Mutating a minibinder against a STAS domain protein

The target was a STAS domain-containing protein from Streptosporangiaceae.

Target sequence: MWTPSADAVIYLDGILRVTYTPAPRGGRVLLVGELDATNISAVAPLLAHASAEDTLTIDVGLLEFVDMAGLRMLTGLCRDGAAHLTNVPTGMRRILALLPEAEAADLLPDCAYSPA

Starting binder sequence: SPRLSREEAELVYDLLEEVIKELIAEGIFDSPENKEEARIKVDEFLDKRGVSERVKEIVARNAEEFFDFVIESQ

The two are predicted to dock like this:
Amino acid sequence: MWTPSADAVIYLDGILRVTYTPAPRGGRVLLVGELDATNISAVAPLLAHASAEDTLTIDVGLLEFVDMAGLRMLTGLCRDGAAHLTNVPTGMRRILALLPEAEAADLLPDCAYSPA
Amino acid sequence: SPRLSREEAELVYDLLEEVIKELIAEGIFDSPENKEEARIKVDEFLDKRGVSERVKEIVARNAEEFFDFVIESQ
Repeated sequence: MWTPSADAVIYLDGILRVTYTPAPRGGRVLLVGELDATNISAVAPLLAHASAEDTLTIDVGLLEFVDMAGLRMLTGLCRDGAAHLTNVPTGMRRILALLPEAEAADLLPDCAYSPA
Repeated sequence: SPRLSREEAELVYDLLEEVIKELIAEGIFDSPENKEEARIKVDEFLDKRGVSERVKEIVARNAEEFFDFVIESQ
């Protein structure tokens, strides 16, 4: 089994840390720092692989910045049913509110709306 | 690449939200043919605001990616 059986840092660079926590109905992933074009190519396959058995919960509450490349990656995972996002920060939410309604639903299919 | 300061990240989101709202109001995202017009309008928007070149580059790149994202979603 590729996914860790205990809490693990599965990706680390100078601006981003990705932590995986196993859970009974799919793992939880915590993103800390900045998600952008410099780390998407490394992170995307890790998240896709971690979602192979069950939908991931991706906690984005500690992302200090996510650029549009990061949002596009996360949207792809959500659209495919591979992930749900939690703890969406205000800055990220402001940009998500500008996307067409169908795209916003893909990013937050099961998350409660969190007012600013 | 260096981390954004909190102030820079907030400014990027503020500018990006503002310029995207203006482009939505102008119908820029209605057609892929408008991509070059979008780029020009974003550059003009940023030039008027006296922000750093780093902030300009980040906002412009992200506005272009937002354009592509919206077009691909249609």

All structures and binding outcomes here were computed, not measured.

The first trial was Tyr13Ser, in the binder's first helix. The tyrosine lay against the target's Phe65, Gly91 and Ile95 and hydrogen-bonded to the backbone of Val66. Predicted affinity held about level, so the starting design remained the reference, the best design so far. Serine only grazed Phe65 and Ile95, and the binder's Asp14 and Glu17 lost their salt bridges to target Arg94. The contacts did not explain why these losses cost so little.

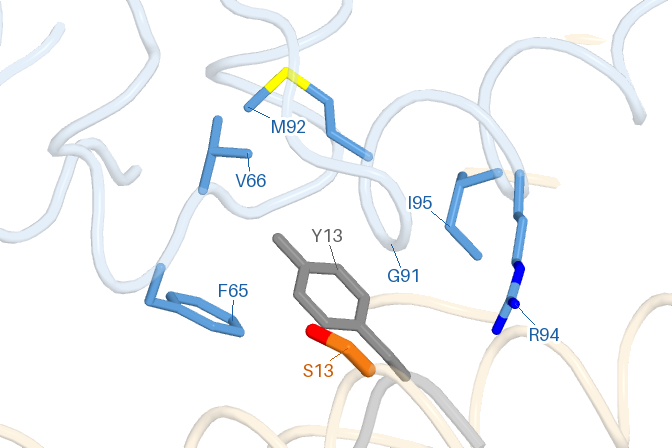
Tyr13Ser near target Phe65, Val66, Gly91 and Ile95, with the old side chain in gray, the new one in orange and target residues in blue. Throughout, dashed lines are the polar contacts of just the one model drawn; the discussion ignores those that don't recur across predictions.

Ser73Arg altered a serine near the end of the binder's third helix that touched and hydrogen-bonded to target Glu103. By the model's reckoning, the variant bound about as well as the reference, which was retained. Arginine formed a salt bridge with Glu103 but also came close to the target's Arg79, so attraction and repulsion may have cancelled.

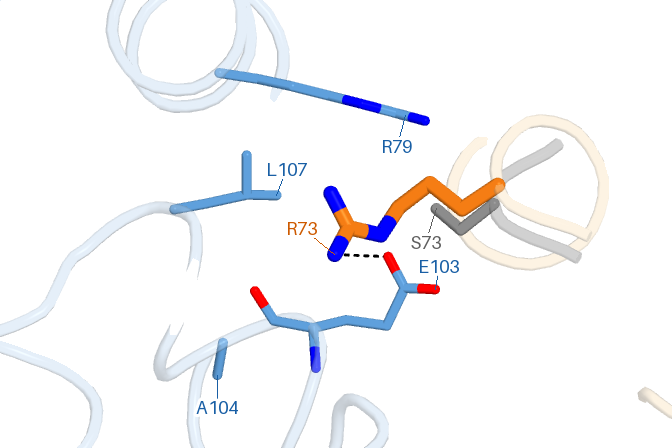
Ser73Arg with target Arg79 and Glu103.

Ile58Asn, also in the third helix, replaced a residue that only brushed target Phe65. Its modelled binding was judged equivalent, and the mutation was left behind. Asparagine was just as marginal, which suggested that this position contributed little, although the binder's Arg3 lost a salt bridge to target Glu64 and its Leu4 stopped resting on target Glu34.

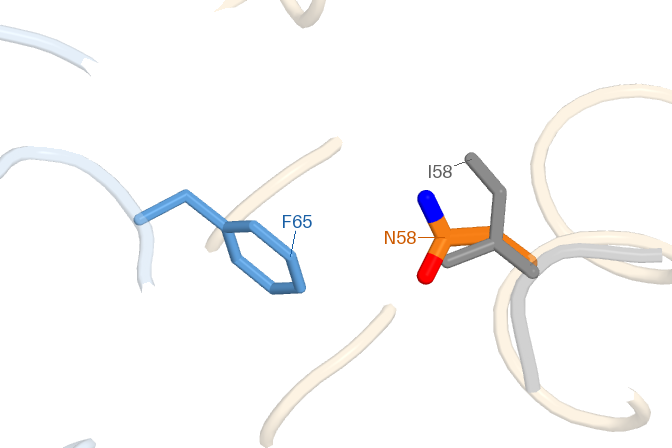
Ile58Asn beside target Phe65.

Asn62Lys changed a third-helix residue that sat against target Asp67 and Met68 and hydrogen-bonded to the Met68 backbone. Predicted affinity worsened. Lysine touched Phe65 instead, and the backbone of target Glu34 or Val66 aside, the nearby acid Asp67 offered it no salt bridge. The binder's Leu4 lost its hydrogen bond to Glu34, and Tyr13 lost its bond to Val66 while gaining contact with target Met92. The longer side chain probably could not fit where asparagine had, shifting the binder. The reference stood.

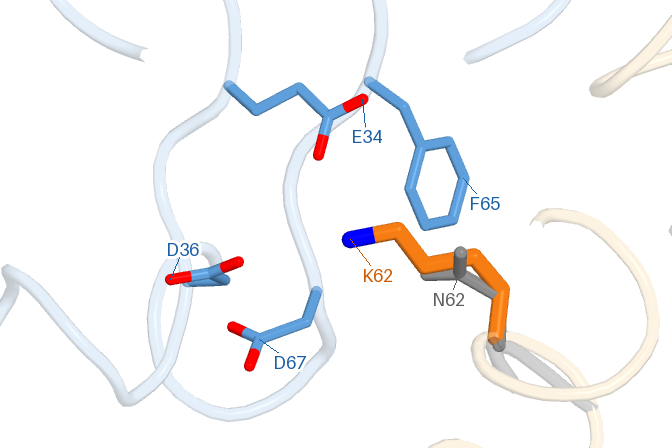
Asn62Lys with target Glu34, Asp36, Phe65 and Asp67, the old binder laid onto the new pose.

Tyr13Ala removed the binder's ring from among target Phe65, Gly91 and Ile95, along with its hydrogen bond to Val66. The model rated this variant a weaker binder than the reference, and it was dropped. Alanine made only a glancing contact with Ile95. Farther off, the binder's Glu65 lost its salt bridge to target Arg72 and approached the like-charged Asp67, while binder Phe69 left target Thr75. Since serine had been tolerated, the missing ring alone seemed an insufficient explanation, and these wider shifts may have mattered.

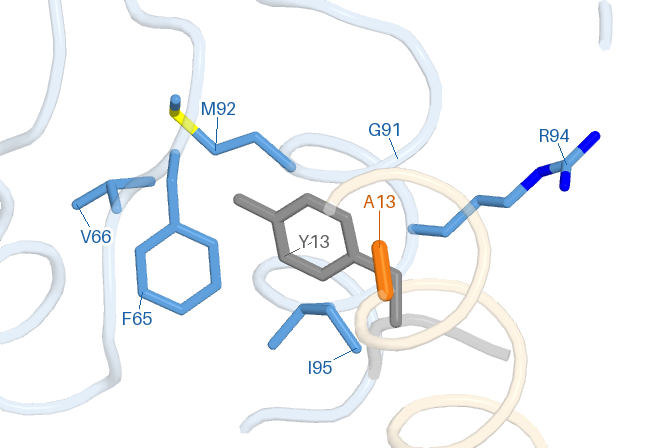
Tyr13Ala with target Phe65, Val66, Gly91 and Ile95.

Glu65Asp shortened an acid on the binder's third helix that lay against target Met68 and Arg72 and formed a salt bridge with the latter. Scored against the reference, its predicted binding was better, and it became the new reference. Aspartate kept the Met68 contact but no longer reached Arg72, and the binder's Arg3 slipped off target Ile15. The contacts offered no clear reason for the gain, though the salt bridge was evidently dispensable in the model.

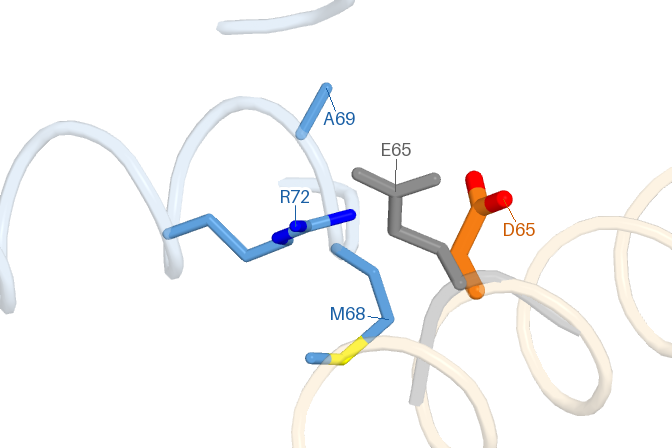
Glu65Asp with target Met68, Ala69 and Arg72.

Arg3Pro fell in the binder's N-terminal loop, where the arginine now only skimmed target Gly14, Ile15 and Glu34. Expected affinity was maintained, and arginine stayed. Proline settled against Ile15, a reasonable partner for its nonpolar ring, but this small contact at the edge apparently added little.

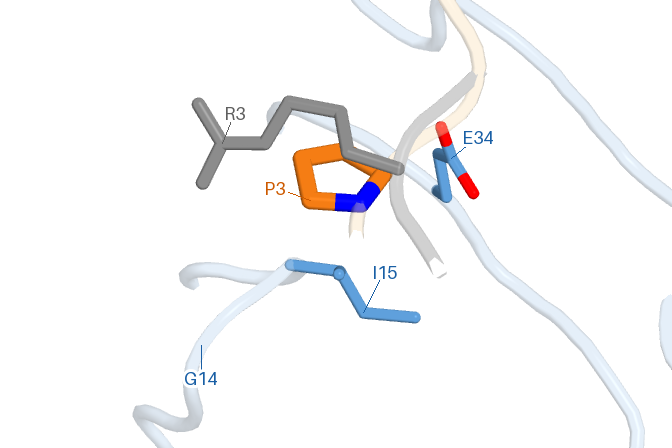
Arg3Pro with target Gly14, Ile15 and Glu34.

Phe66Met replaced a third-helix ring that nestled among target Met68, Ile95, Leu98 and Leu99. By the model's estimate, the variant was a far weaker binder, and it was discarded. Methionine reached only Met68 and Leu99. The binder's Tyr13 and Leu16 also lost Ile95, and its Ile24 lost Leu98. Methionine is hydrophobic too, but slender and flexible, so the broad, rigid ring was probably needed to fill this patch and support its neighbors.

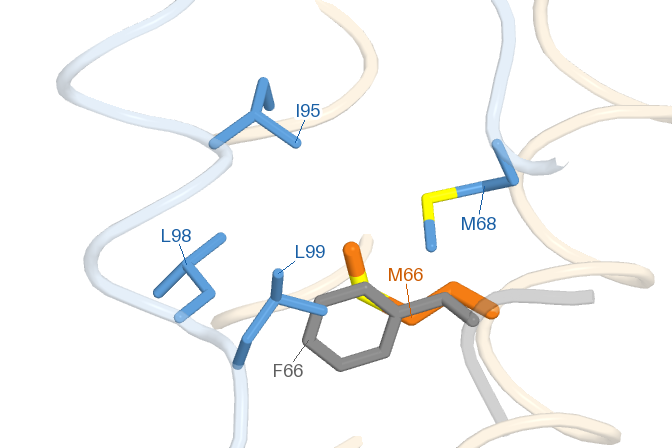
Phe66Met with target Met68, Ile95, Leu98 and Leu99.

Ser1Lys changed the binder's first residue, which had only slight contact with target Ile15 and Thr38. The variant's computed binding was judged equivalent to that of the reference, which stayed in place. Lysine formed a salt bridge with target Asp36, but an exposed ion pair at a mobile chain end competes with water and was probably worth little.

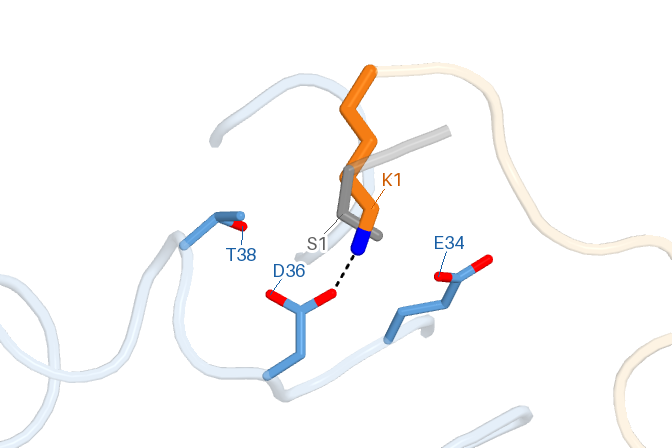
Ser1Lys with target Glu34, Asp36 and Thr38.

Lys21Phe, in the binder's first helix, replaced a lysine that leaned on target Leu98. Predicted affinity fell, and the lysine was kept. Phenylalanine also touched Leu98, and binder Arg3 regained target Ile15, but binder Ile24 lost Leu98 and binder Phe69 lost target Met68. The stiff ring may have disturbed the surrounding fit without reaching any new partner of its own.

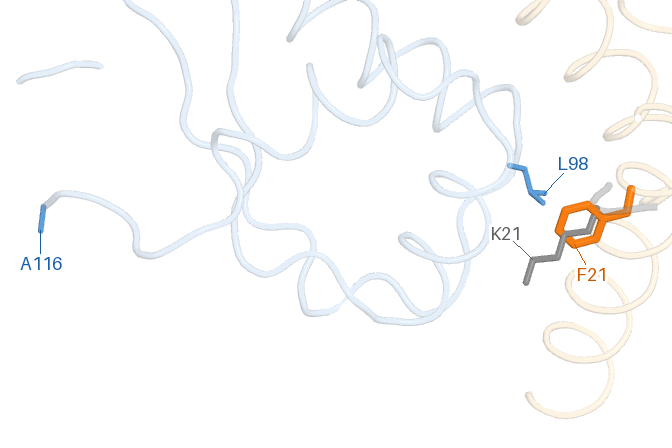
Lys21Phe with target Leu98 and Ala116.

Glu72Asp shortened a third-helix acid that formed a salt bridge with the target's Arg72. The model reckoned this variant a stronger binder, and it became the reference, carrying both Glu65Asp and Glu72Asp. Aspartate preserved the bridge and also lay snugly against the arginine. The shorter side chain likely made a closer pairing with less flexibility to surrender.

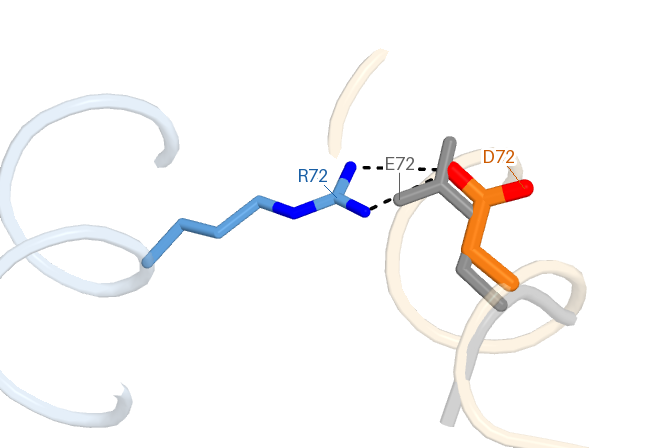
Glu72Asp facing target Arg72.

Ala9Val enlarged a first-helix residue that rested on target Phe65. Against the reference, its modelled binding was about the same, and alanine was retained. Valine touched that same ring, while binder Phe69 picked up a contact with target Glu103. There seemed to be room for the extra methyl groups, but little for them to gain.

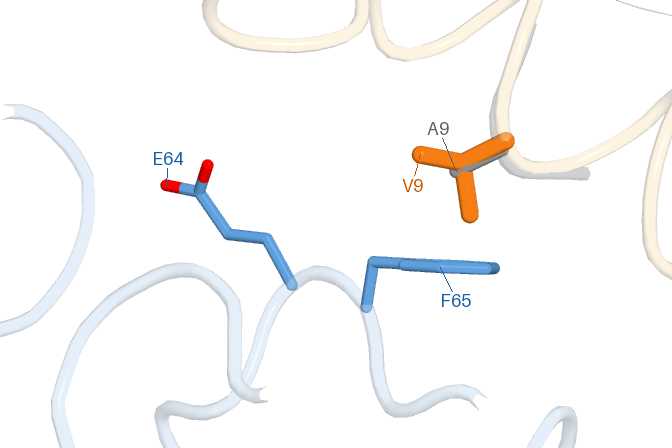
Ala9Val with target Glu64 and Phe65.

Tyr13Phe removed just the hydroxyl from the binder residue that contacted target Phe65, Gly91 and Ile95 and hydrogen-bonded to the Val66 backbone. Predicted affinity was essentially unchanged, and tyrosine stayed. Phenylalanine kept the ring contacts and touched Val66 without bonding to it. That hydrogen bond therefore appeared optional, in keeping with the serine result.

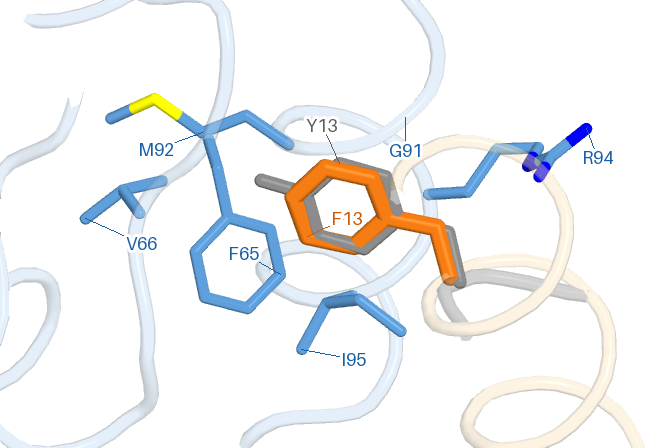
Tyr13Phe with target Phe65, Val66, Gly91 and Ile95.

Leu4Glu altered an N-terminal loop residue that lay against target Glu34 and Phe65 and made a backbone hydrogen bond with Glu34. In the model, the variant bound more weakly than the reference and was set aside. Glutamate held no consistent contact with the target. A negative charge was probably a poor match for both the nonpolar ring and the neighboring acid, and even the backbone bond disappeared.

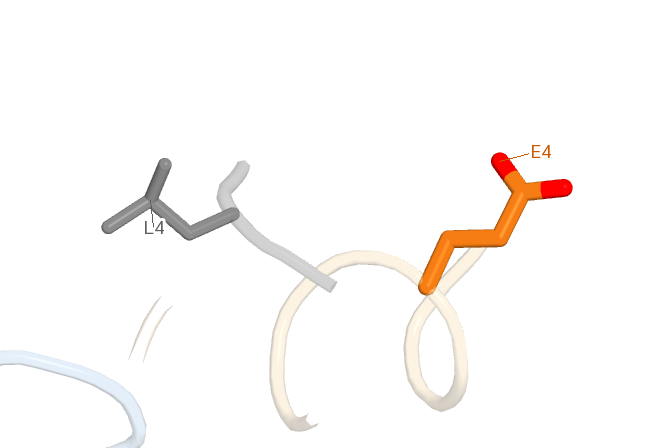
Leu4Glu with the old binder laid onto the new pose and no target residue near enough to be drawn.

Phe69Gln replaced a third-helix ring that spanned target Met68, Arg72, Thr75 and Leu99. Its predicted binding was judged far worse, so the reference stood. Glutamine still touched Arg72 and Leu99 and made hydrogen bonds to Thr75 and Glu103, but it lost Met68. The binder's Ser73 also let go of Glu103, and its Asp72 lay less closely against target Arg72. The new polar bonds apparently could not repay the loss of a broad nonpolar surface.

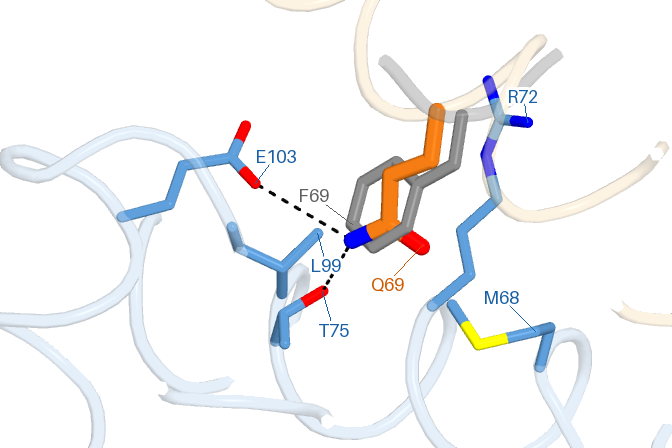
Phe69Gln with target Met68, Arg72, Thr75, Leu99 and Glu103.

Asn62Arg changed the binder asparagine that met target Asp67 and Met68 and bonded to the Met68 backbone. Computed affinity dropped sharply, and asparagine was kept. Like lysine, arginine ended up against target Phe65. The binder's Ala9 and Tyr13 lost that ring, and Leu4 lost its hydrogen bond to target Glu34. Binder Asp65 took over a bond to the Met68 backbone, but the model still penalized the variant. Both long, positive replacements thus seemed to dislodge the binder from a site suited to a compact polar residue.

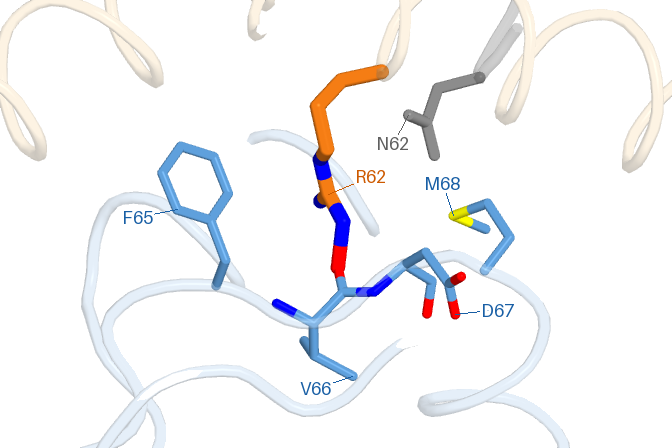
Asn62Arg with target Phe65, Val66, Asp67 and Met68.

Glu17Arg reversed the charge of a first-helix residue that touched target Arg94 and Leu98 and formed a salt bridge with Arg94. By the model's reckoning, the variant was about as good a binder as the reference, which was retained. The new arginine lay against Arg94 despite their like charges, and binder Asp14 lost its own bridge there, while binder Arg3 gained a hydrogen bond to the backbone of target Gly14. As Tyr13Ser had also suggested, the Arg94 salt bridges seemed to carry little weight.

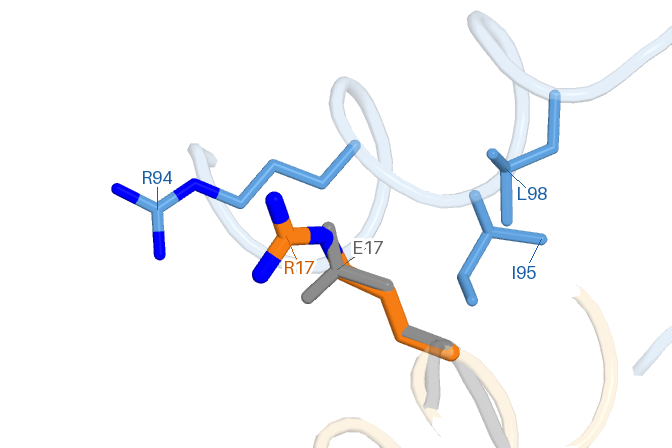
Glu17Arg with target Arg94, Ile95 and Leu98.

Phe69Trp enlarged the binder ring that covered target Met68, Arg72, Thr75 and Leu99. Scored against the reference, its modelled binding was better, and it became the reference with both aspartates carried along. Tryptophan kept all those partners and also reached target Leu71, although binder Leu16 lost touch with target Ile95. Together with the glutamine result, this suggested that the site rewarded a large aromatic surface.

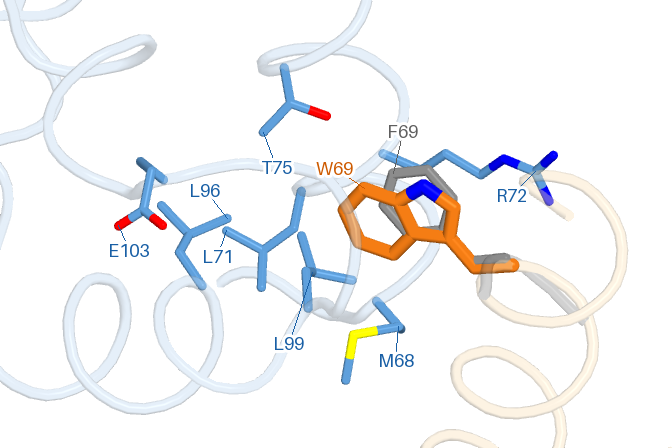
Phe69Trp with target Met68, Leu71, Arg72, Thr75 and Leu99.

Ile20Leu exchanged a first-helix residue that rested on target Leu98 for its isomer. Predicted affinity was maintained, and isoleucine stayed. Leucine made the same contact, so the position of the branch seemed unimportant here.

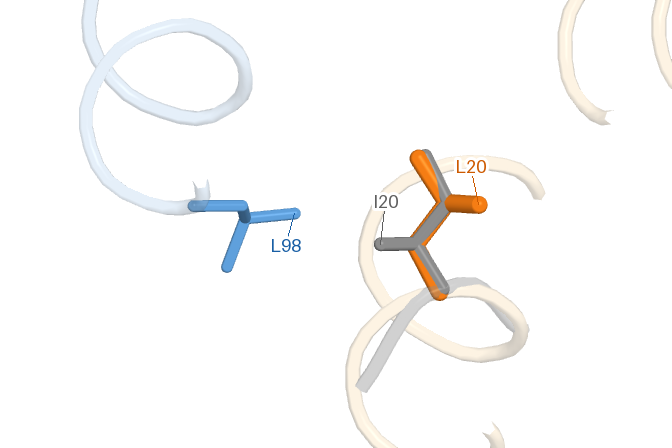
Ile20Leu beside target Leu98.

The best design overall carried Glu65Asp, Glu72Asp and Phe69Trp, all in the third helix. It was predicted to bind far better than the starting design, with a confidently modelled interface.

Final binder sequence: SPRLSREEAELVYDLLEEVIKELIAEGIFDSPENKEEARIKVDEFLDKRGVSERVKEIVARNAEDFFDWVIDSQ

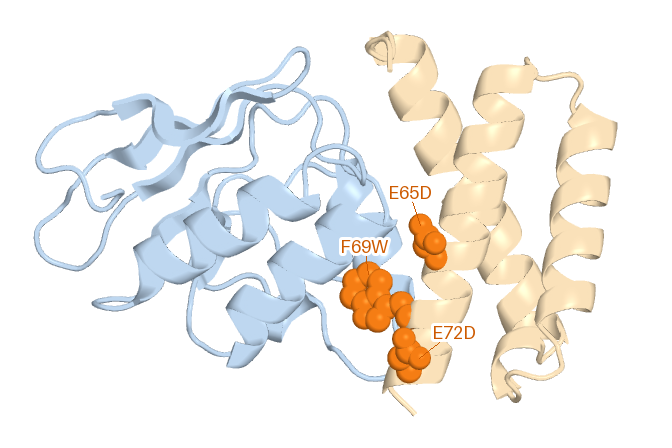
The whole final complex, with the target in pale blue, the binder in pale orange and the side chains that differ from the start as orange spheres.

The predictions favored a binder whose third helix covered the target's hydrophobic surface with aromatic rings: phenylalanine at binder position 66 against Met68, Leu98 and Leu99, and tryptophan at 69 reaching Leu71 and Thr75. They also favored asparagine at 62, bonded to the target's Met68 backbone, and aspartate over glutamate at 65 and 72, the latter paired with target Arg72. In the binder's N-terminal loop, leucine at 4 suited the contact with target Phe65 and Glu34.

The model was more permissive elsewhere. Binder position 13 accepted tyrosine, phenylalanine or serine, though not alanine, and the mutations tried at 1, 3, 9, 17, 20, 58 and 73 made little difference. New salt bridges at the rim brought no predicted gain. The changes to avoid, on these predictions, were methionine at 66, glutamine at 69 and long positive side chains at 62, followed by an acid at 4 and a bulky ring at 21.